Student: What is the target?

Tutor: The lasso peptide biosynthesis B2 protein from Rathayibacter iranicus, or possibly one domain of it. The site is a loop with an exposed glutamate, flanked by strands rich in phenylalanine and by nearby helices.

Student: Here is the target sequence: MQHRSYPFFGLDARDAIAAARVISWLPPDRMQLLMRGISRGARPATIAQTQKARDIVCAPSRRCAGQGCVQRSIAVVVLCRMRSSSPNWRTGFGTEPFIAHAWVEADGQPVGEPEAVARYFVAHAVDVDLLSSRLA

And the starting antibody Fv: VH: QVQLVQSGAEVKKPGASVKVSCKASGFTFTGLYIHWVRQAPGQRLEWMGWIEVGSDEKIYDAKFQGRVTITRDTSASTAYMELSSLRSEDTAVYYCARPDTPGDGQEVWGQGTLVTVSS VL: DIVMTQSPDSLAVSLGERATINCKSSQSLLQPLYGFNFFAWYQQKPGQPPKLLIYWADKRASGVPDRFSGSGSGTDFTLTISSLQAEDVAVYYCKQDMFGSTFGGGTKVEIK

How should I read the results?

Tutor: Every structure and outcome is a model's prediction, untested by experiment. Numbering is sequential along each chain, and each mutant is built on and compared with the incumbent, the best design so far.

Student: What does light L33F/Y34F/F36I do?

Tutor: It is a far better predicted binder and becomes the incumbent. In CDR-L1, light F33 keeps the leucine's contact with target P28 and reaches T91 and H124. Light F34 gives up a hydrogen bond to the target G92 backbone but adds A100 to its packing. Light I36 retains target F93 and loses F121. Broader nonpolar packing probably helps, though the credit is shared.

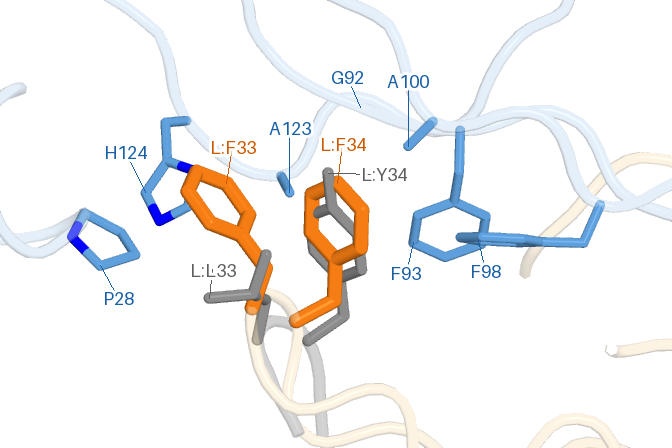
Light Y34F and L33F near target P28, F93, F98 and H124, with old side chains gray, new ones orange and target residues blue. Throughout, dashed lines are the polar contacts of just the one model drawn; the text counts only contacts that most of the models share.

Student: And heavy T30Y/W50F?

Tutor: That mutant is inferior by the score. Heavy T30 in CDR-H1 hydrogen-bonds to target E115, which tyrosine only grazes. Heavy F50 still meets target P97, with a smaller ring. Either change could be costly.

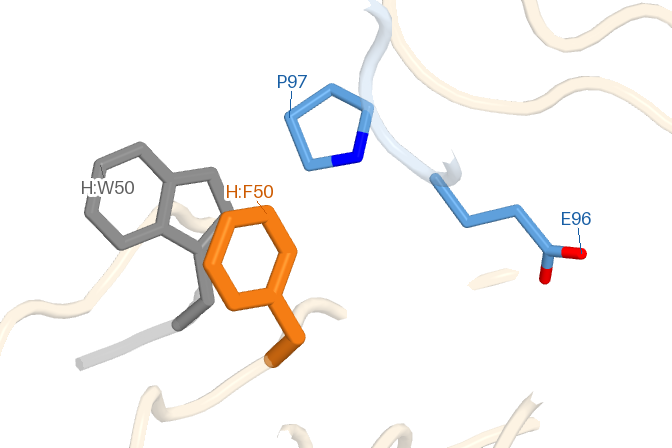
Heavy W50F beside target E96 and P97.

Student: What about heavy G31A/G54E/P102V?

Tutor: It is predicted to be very harmful, and no reliable pose emerges. Both glycines lie near target E115, which a new glutamate might repel. Valine also replaces the rigid CDR-H3 proline resting on target T95 and F121.

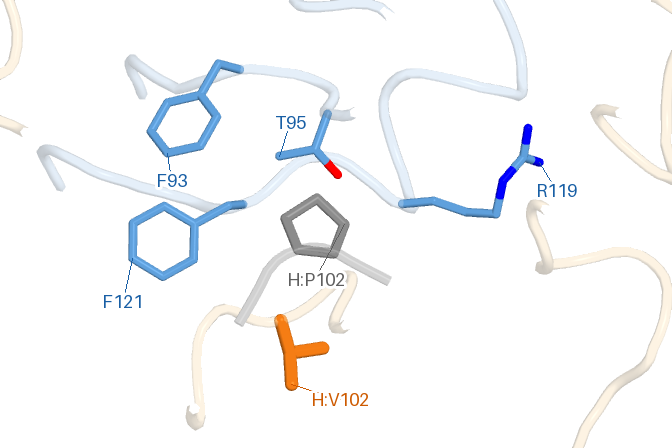
Heavy P102V with target F93, T95, R119 and F121.

Student: How does heavy Y33L/H35L/P99N fare?

Tutor: The modelled interaction gets much weaker, and the placement is uncertain. In the incumbent, heavy Y33 lies against target P97 and A116, while heavy H35 and P99 touch target E96. Leucine cannot supply the histidine's hydrogen bond to that residue's backbone, which may matter.

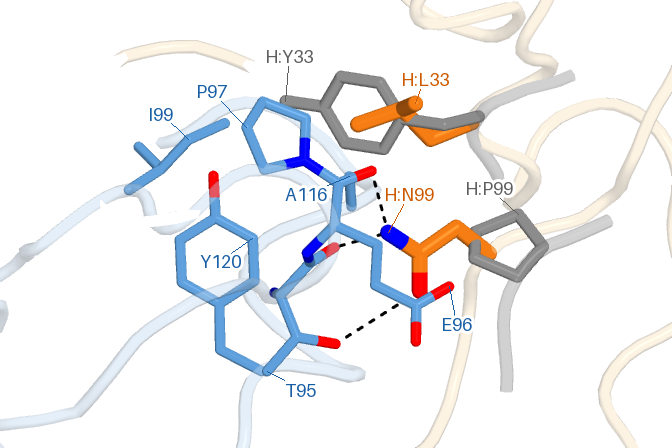
Heavy P99N and Y33L around target E96, P97 and A116.

Student: Heavy G31Q/W50M with light D97N?

Tutor: It is predicted to be harmless but no real gain, so the incumbent stays. Light N97 in CDR-L3 replaces a like-charge encounter with target E96 by a hydrogen bond. Heavy Q31 bonds to target R119, and heavy M50 still touches P97, but heavy L32 loses R119. Gains and losses may cancel.

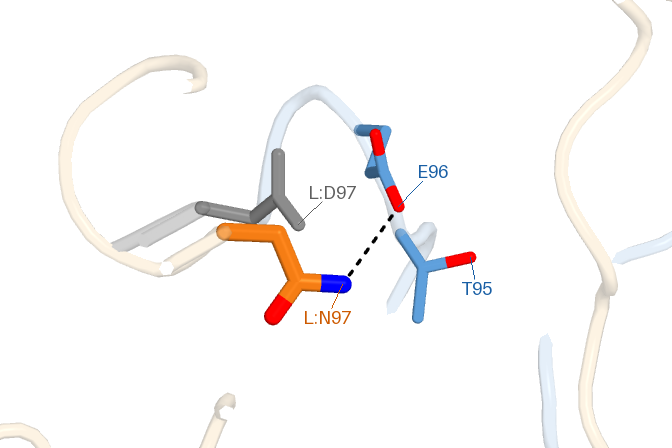
Light D97N next to target T95 and E96.

Student: What happens with heavy L32S and light F34W?

Tutor: They make a far poorer predicted binder. Serine gives up the leucine's packing on target R119. Tryptophan keeps the phenylalanine's partners, but neighboring light F33 loses target H124, perhaps displaced by the larger ring.

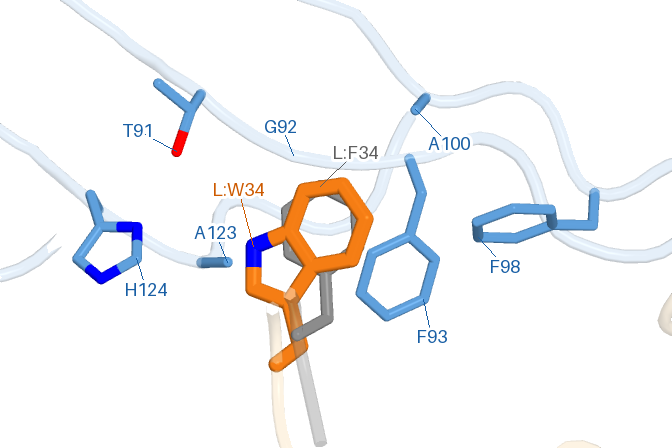
Light F34W among target F93, F98, A100 and H124.

Student: And heavy G31Y with light F34H/D97M?

Tutor: The result is far inferior by the score, with no trustworthy pose to explain it. Possibly polar histidine suits the greasy patch at target F93 and F98 badly, but the bulk added at heavy 31 or the methionine near target E96 could also contribute.

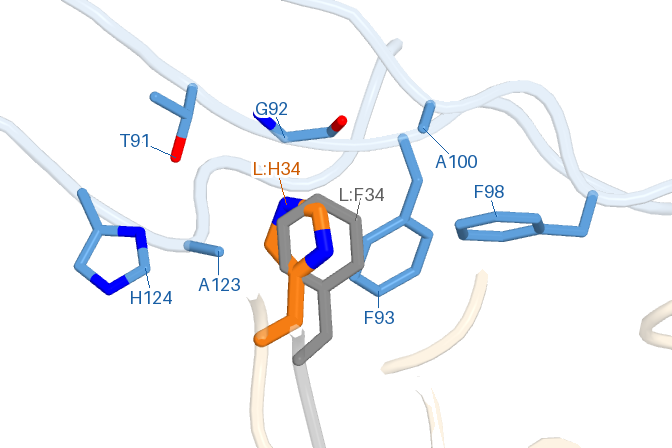
Light F34H with target G92, F93, F98 and A100.

Student: Heavy T101F with light F34L/D97G?

Tutor: The modelled interaction gets weaker. Light L34 touches only target F93 and F121, and light G97 hardly reaches E96. Heavy F101 packs against target E96, but heavy H35 loses its hold there and heavy L32 leaves R119. New heavy-chain contacts with target P114 and E115 apparently don't compensate.

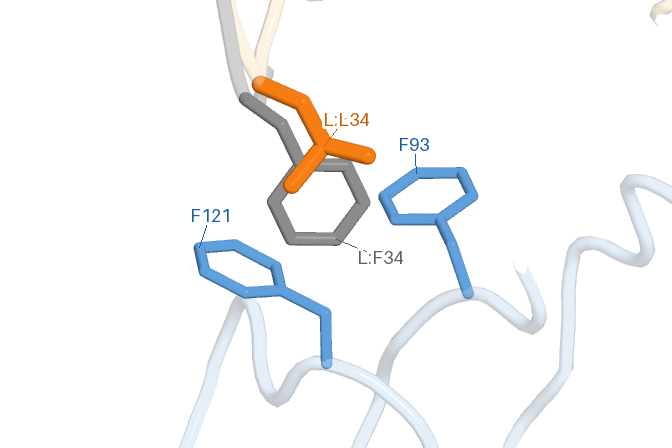
Light L34 with target F93 and F121, the old binder and its F34 laid onto the new pose.

Student: What about heavy P102N and light F33K?

Tutor: The pair is predicted to be very harmful. Lysine gains a salt bridge to target D29 and a hydrogen bond to H124, but abandons P28 and T91. Asparagine makes no lasting contact, and light F34 and W56 also lose some packing. The polar gains seem too small to replace the nonpolar losses.

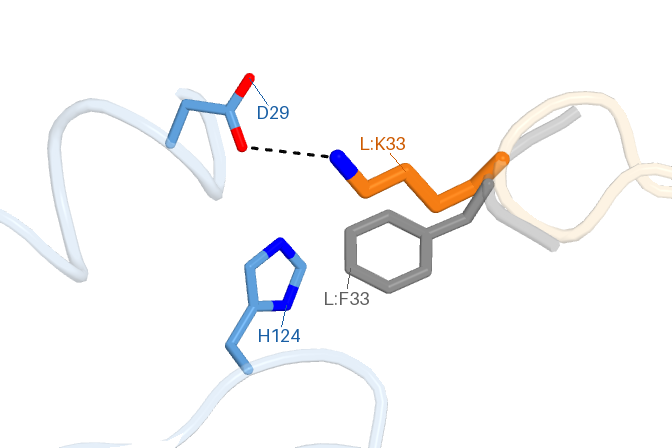
Light F33K with target D29 and H124, the old binder laid onto the new pose.

Student: Heavy G31L/E52W with light F34G?

Tutor: This is a much poorer predicted binder, without a dependable pose. Glycine removes the ring covering target G92, F93, F98, A100 and A123. Tryptophan might also crowd target A116, which heavy E52 touches.

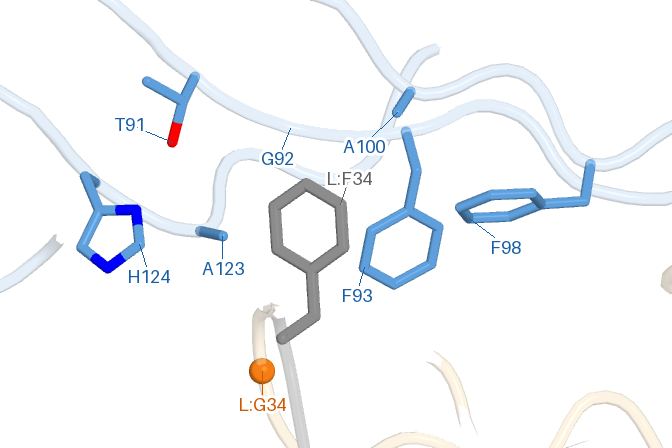
Light F34G near target F93, F98 and A123, the mutant laid onto the earlier pose.

Student: How about heavy G31K and light W56F?

Tutor: By the score it is far inferior, and its position is unresolved. Lysine could bring a positive charge near target R119, while the smaller CDR-L2 ring may cover target F93 and F121 less well.

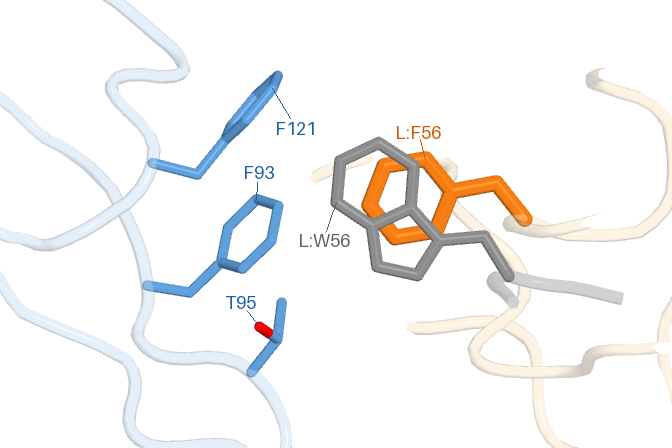
Light W56F facing target F93, T95 and F121.

Student: Heavy P99I/D100F with light F33G?

Tutor: The modelled interaction weakens sharply, leaving no convincing pose. Phenylalanine cannot make heavy D100's hydrogen bond to target T95, and glycine has no side chain for target P28, T91 and H124. The isoleucine's effect near target E96 cannot be separated out.

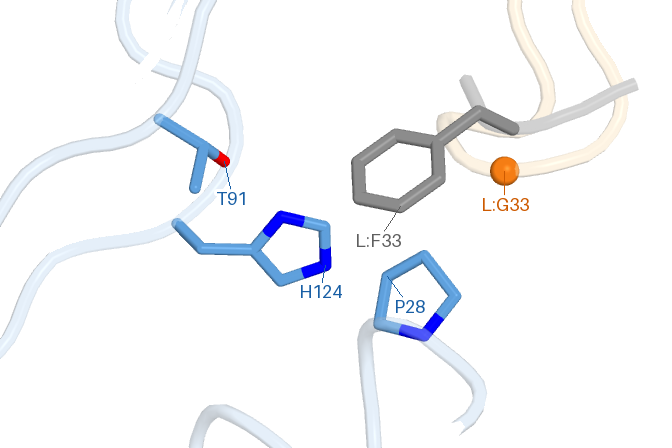
Light F33G by target P28, T91 and H124.

Student: What do heavy Y33F/T101I and light F38Y do?

Tutor: Together they are predicted to be very harmful, and the model cannot place the mutant confidently. One hydroxyl disappears near target P97, another appears where light F38 meets target F93, T95 and F98, and heavy T101 only brushes R119. Those contacts don't explain so large a drop.

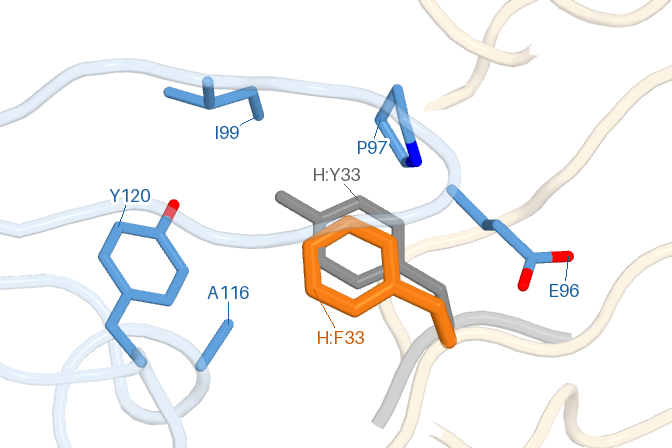
Heavy Y33F near target P97 and A116, the mutant laid onto the earlier pose.

Student: And heavy E52G/T101L with light F33V?

Tutor: It is a far poorer predicted binder, again with an uncertain pose. Valine may be too short to span target P28 and H124, and glycine removes the side chain touching target A116.

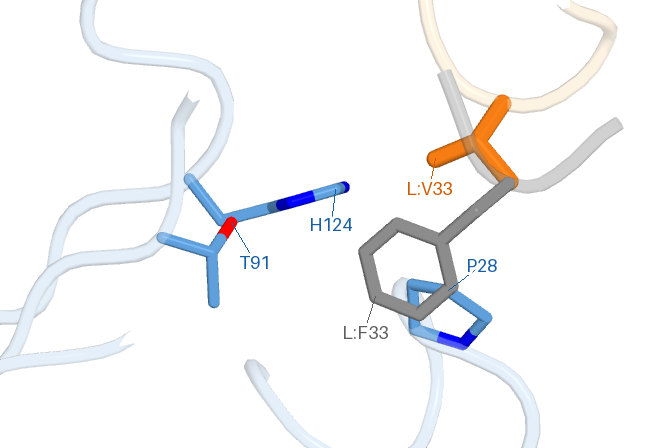
Light F33V with target P28, T91 and H124.

Student: Heavy G31F with light F38H?

Tutor: It comes out inferior by the score. Histidine keeps target F93 and F98 but loses T95. Heavy F31 only skims target R119, while heavy T30 and L32 lose target E115 and R119 respectively, suggesting a disturbed CDR-H1.

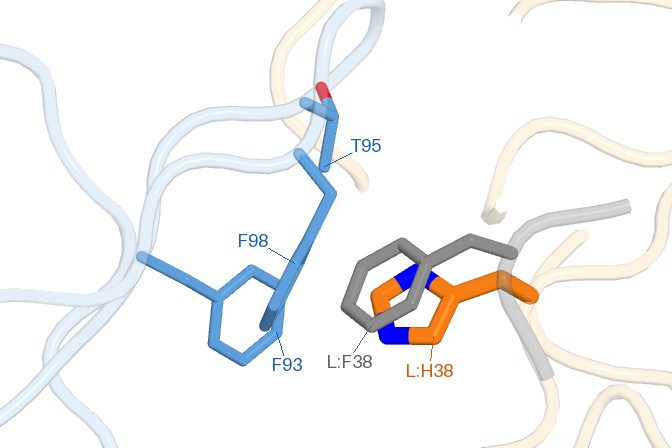
Light F38H against target F93, T95 and F98.

Student: What about light Q31Y/M98L?

Tutor: The modelled interaction gets stronger, and this becomes the incumbent. Tyrosine keeps the glutamine's contact with target F98 and extends to A100, while leucine packs on target F98 as methionine does. An extra ring plausibly suits this nonpolar surface, though neither substitution is isolated.

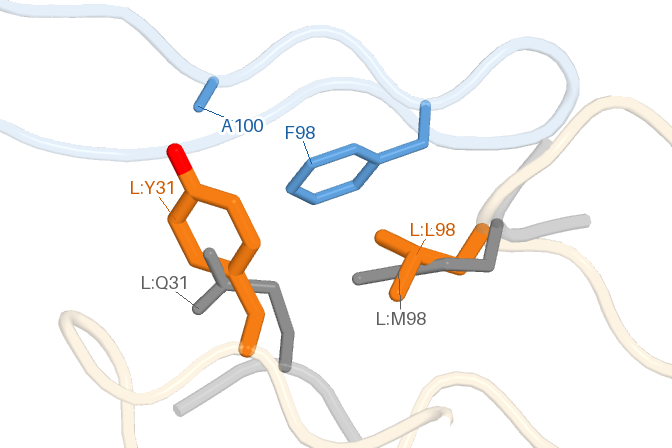
Light Q31Y and M98L with target F98 and A100.

Student: And heavy P99L with light D97N?

Tutor: They are predicted to be helpful, and both are kept. Leucine packs on target E96 as proline does, and asparagine trades likely repulsion for a hydrogen bond to it. Light D97N also appears in the mutant that merely ties, so its benefit may be masked there, or the leucine may matter here.

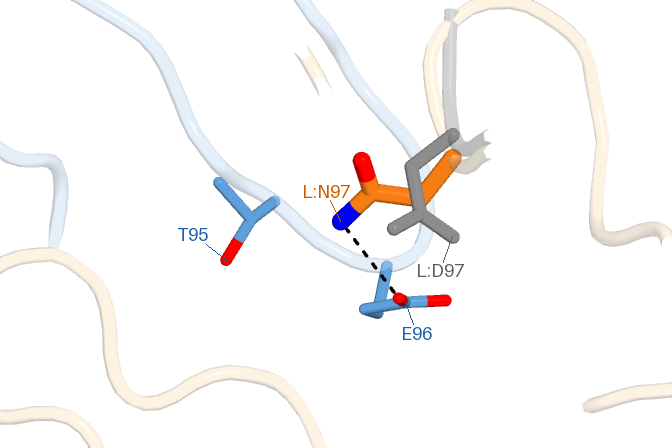
Light D97N alongside target T95 and E96.

Student: Which design is best overall?

Tutor: That last mutant, a far better predicted binder than the start, with a confidently modelled interface. It carries heavy P99L and light Q31Y/L33F/Y34F/F36I/D97N/M98L.

Its sequence is: VH: QVQLVQSGAEVKKPGASVKVSCKASGFTFTGLYIHWVRQAPGQRLEWMGWIEVGSDEKIYDAKFQGRVTITRDTSASTAYMELSSLRSEDTAVYYCARLDTPGDGQEVWGQGTLVTVSS VL: DIVMTQSPDSLAVSLGERATINCKSSQSLLYPFFGINFFAWYQQKPGQPPKLLIYWADKRASGVPDRFSGSGSGTDFTLTISSLQAEDVAVYYCKQNLFGSTFGGGTKVEIK

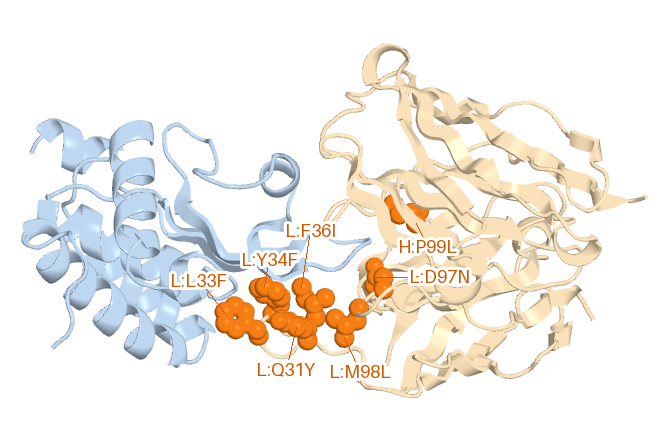
The final complex, target pale blue and binder pale orange, with side chains that differ from the start as orange spheres.

Student: So what does this target want from a binder?

Tutor: The predictions favor aromatic and nonpolar cover around target F93, F98 and A100. Light Y31, F34, F38 and W56 supply rings, supported by light I36 and L98, while light F33 reaches target P28 and H124.

At target E96, they favor complementary polar partners: a salt bridge from light K95, a hydrogen bond from neutral light N97 and a backbone bond from heavy H35, with heavy L99 packed alongside. Heavy Y33 and W50 cover target P97, heavy P102 meets F121, and heavy L32 and D100 engage R119 by packing and a salt bridge.

The predictions discourage small or polar replacements for light F33 and F34, tryptophan at light 34, and losing heavy L32 or P102. Replacing heavy G31 never yields a better mutant, and an acid at light 97 looks unfavorable. Because every mutant combines substitutions, these preferences remain inferences.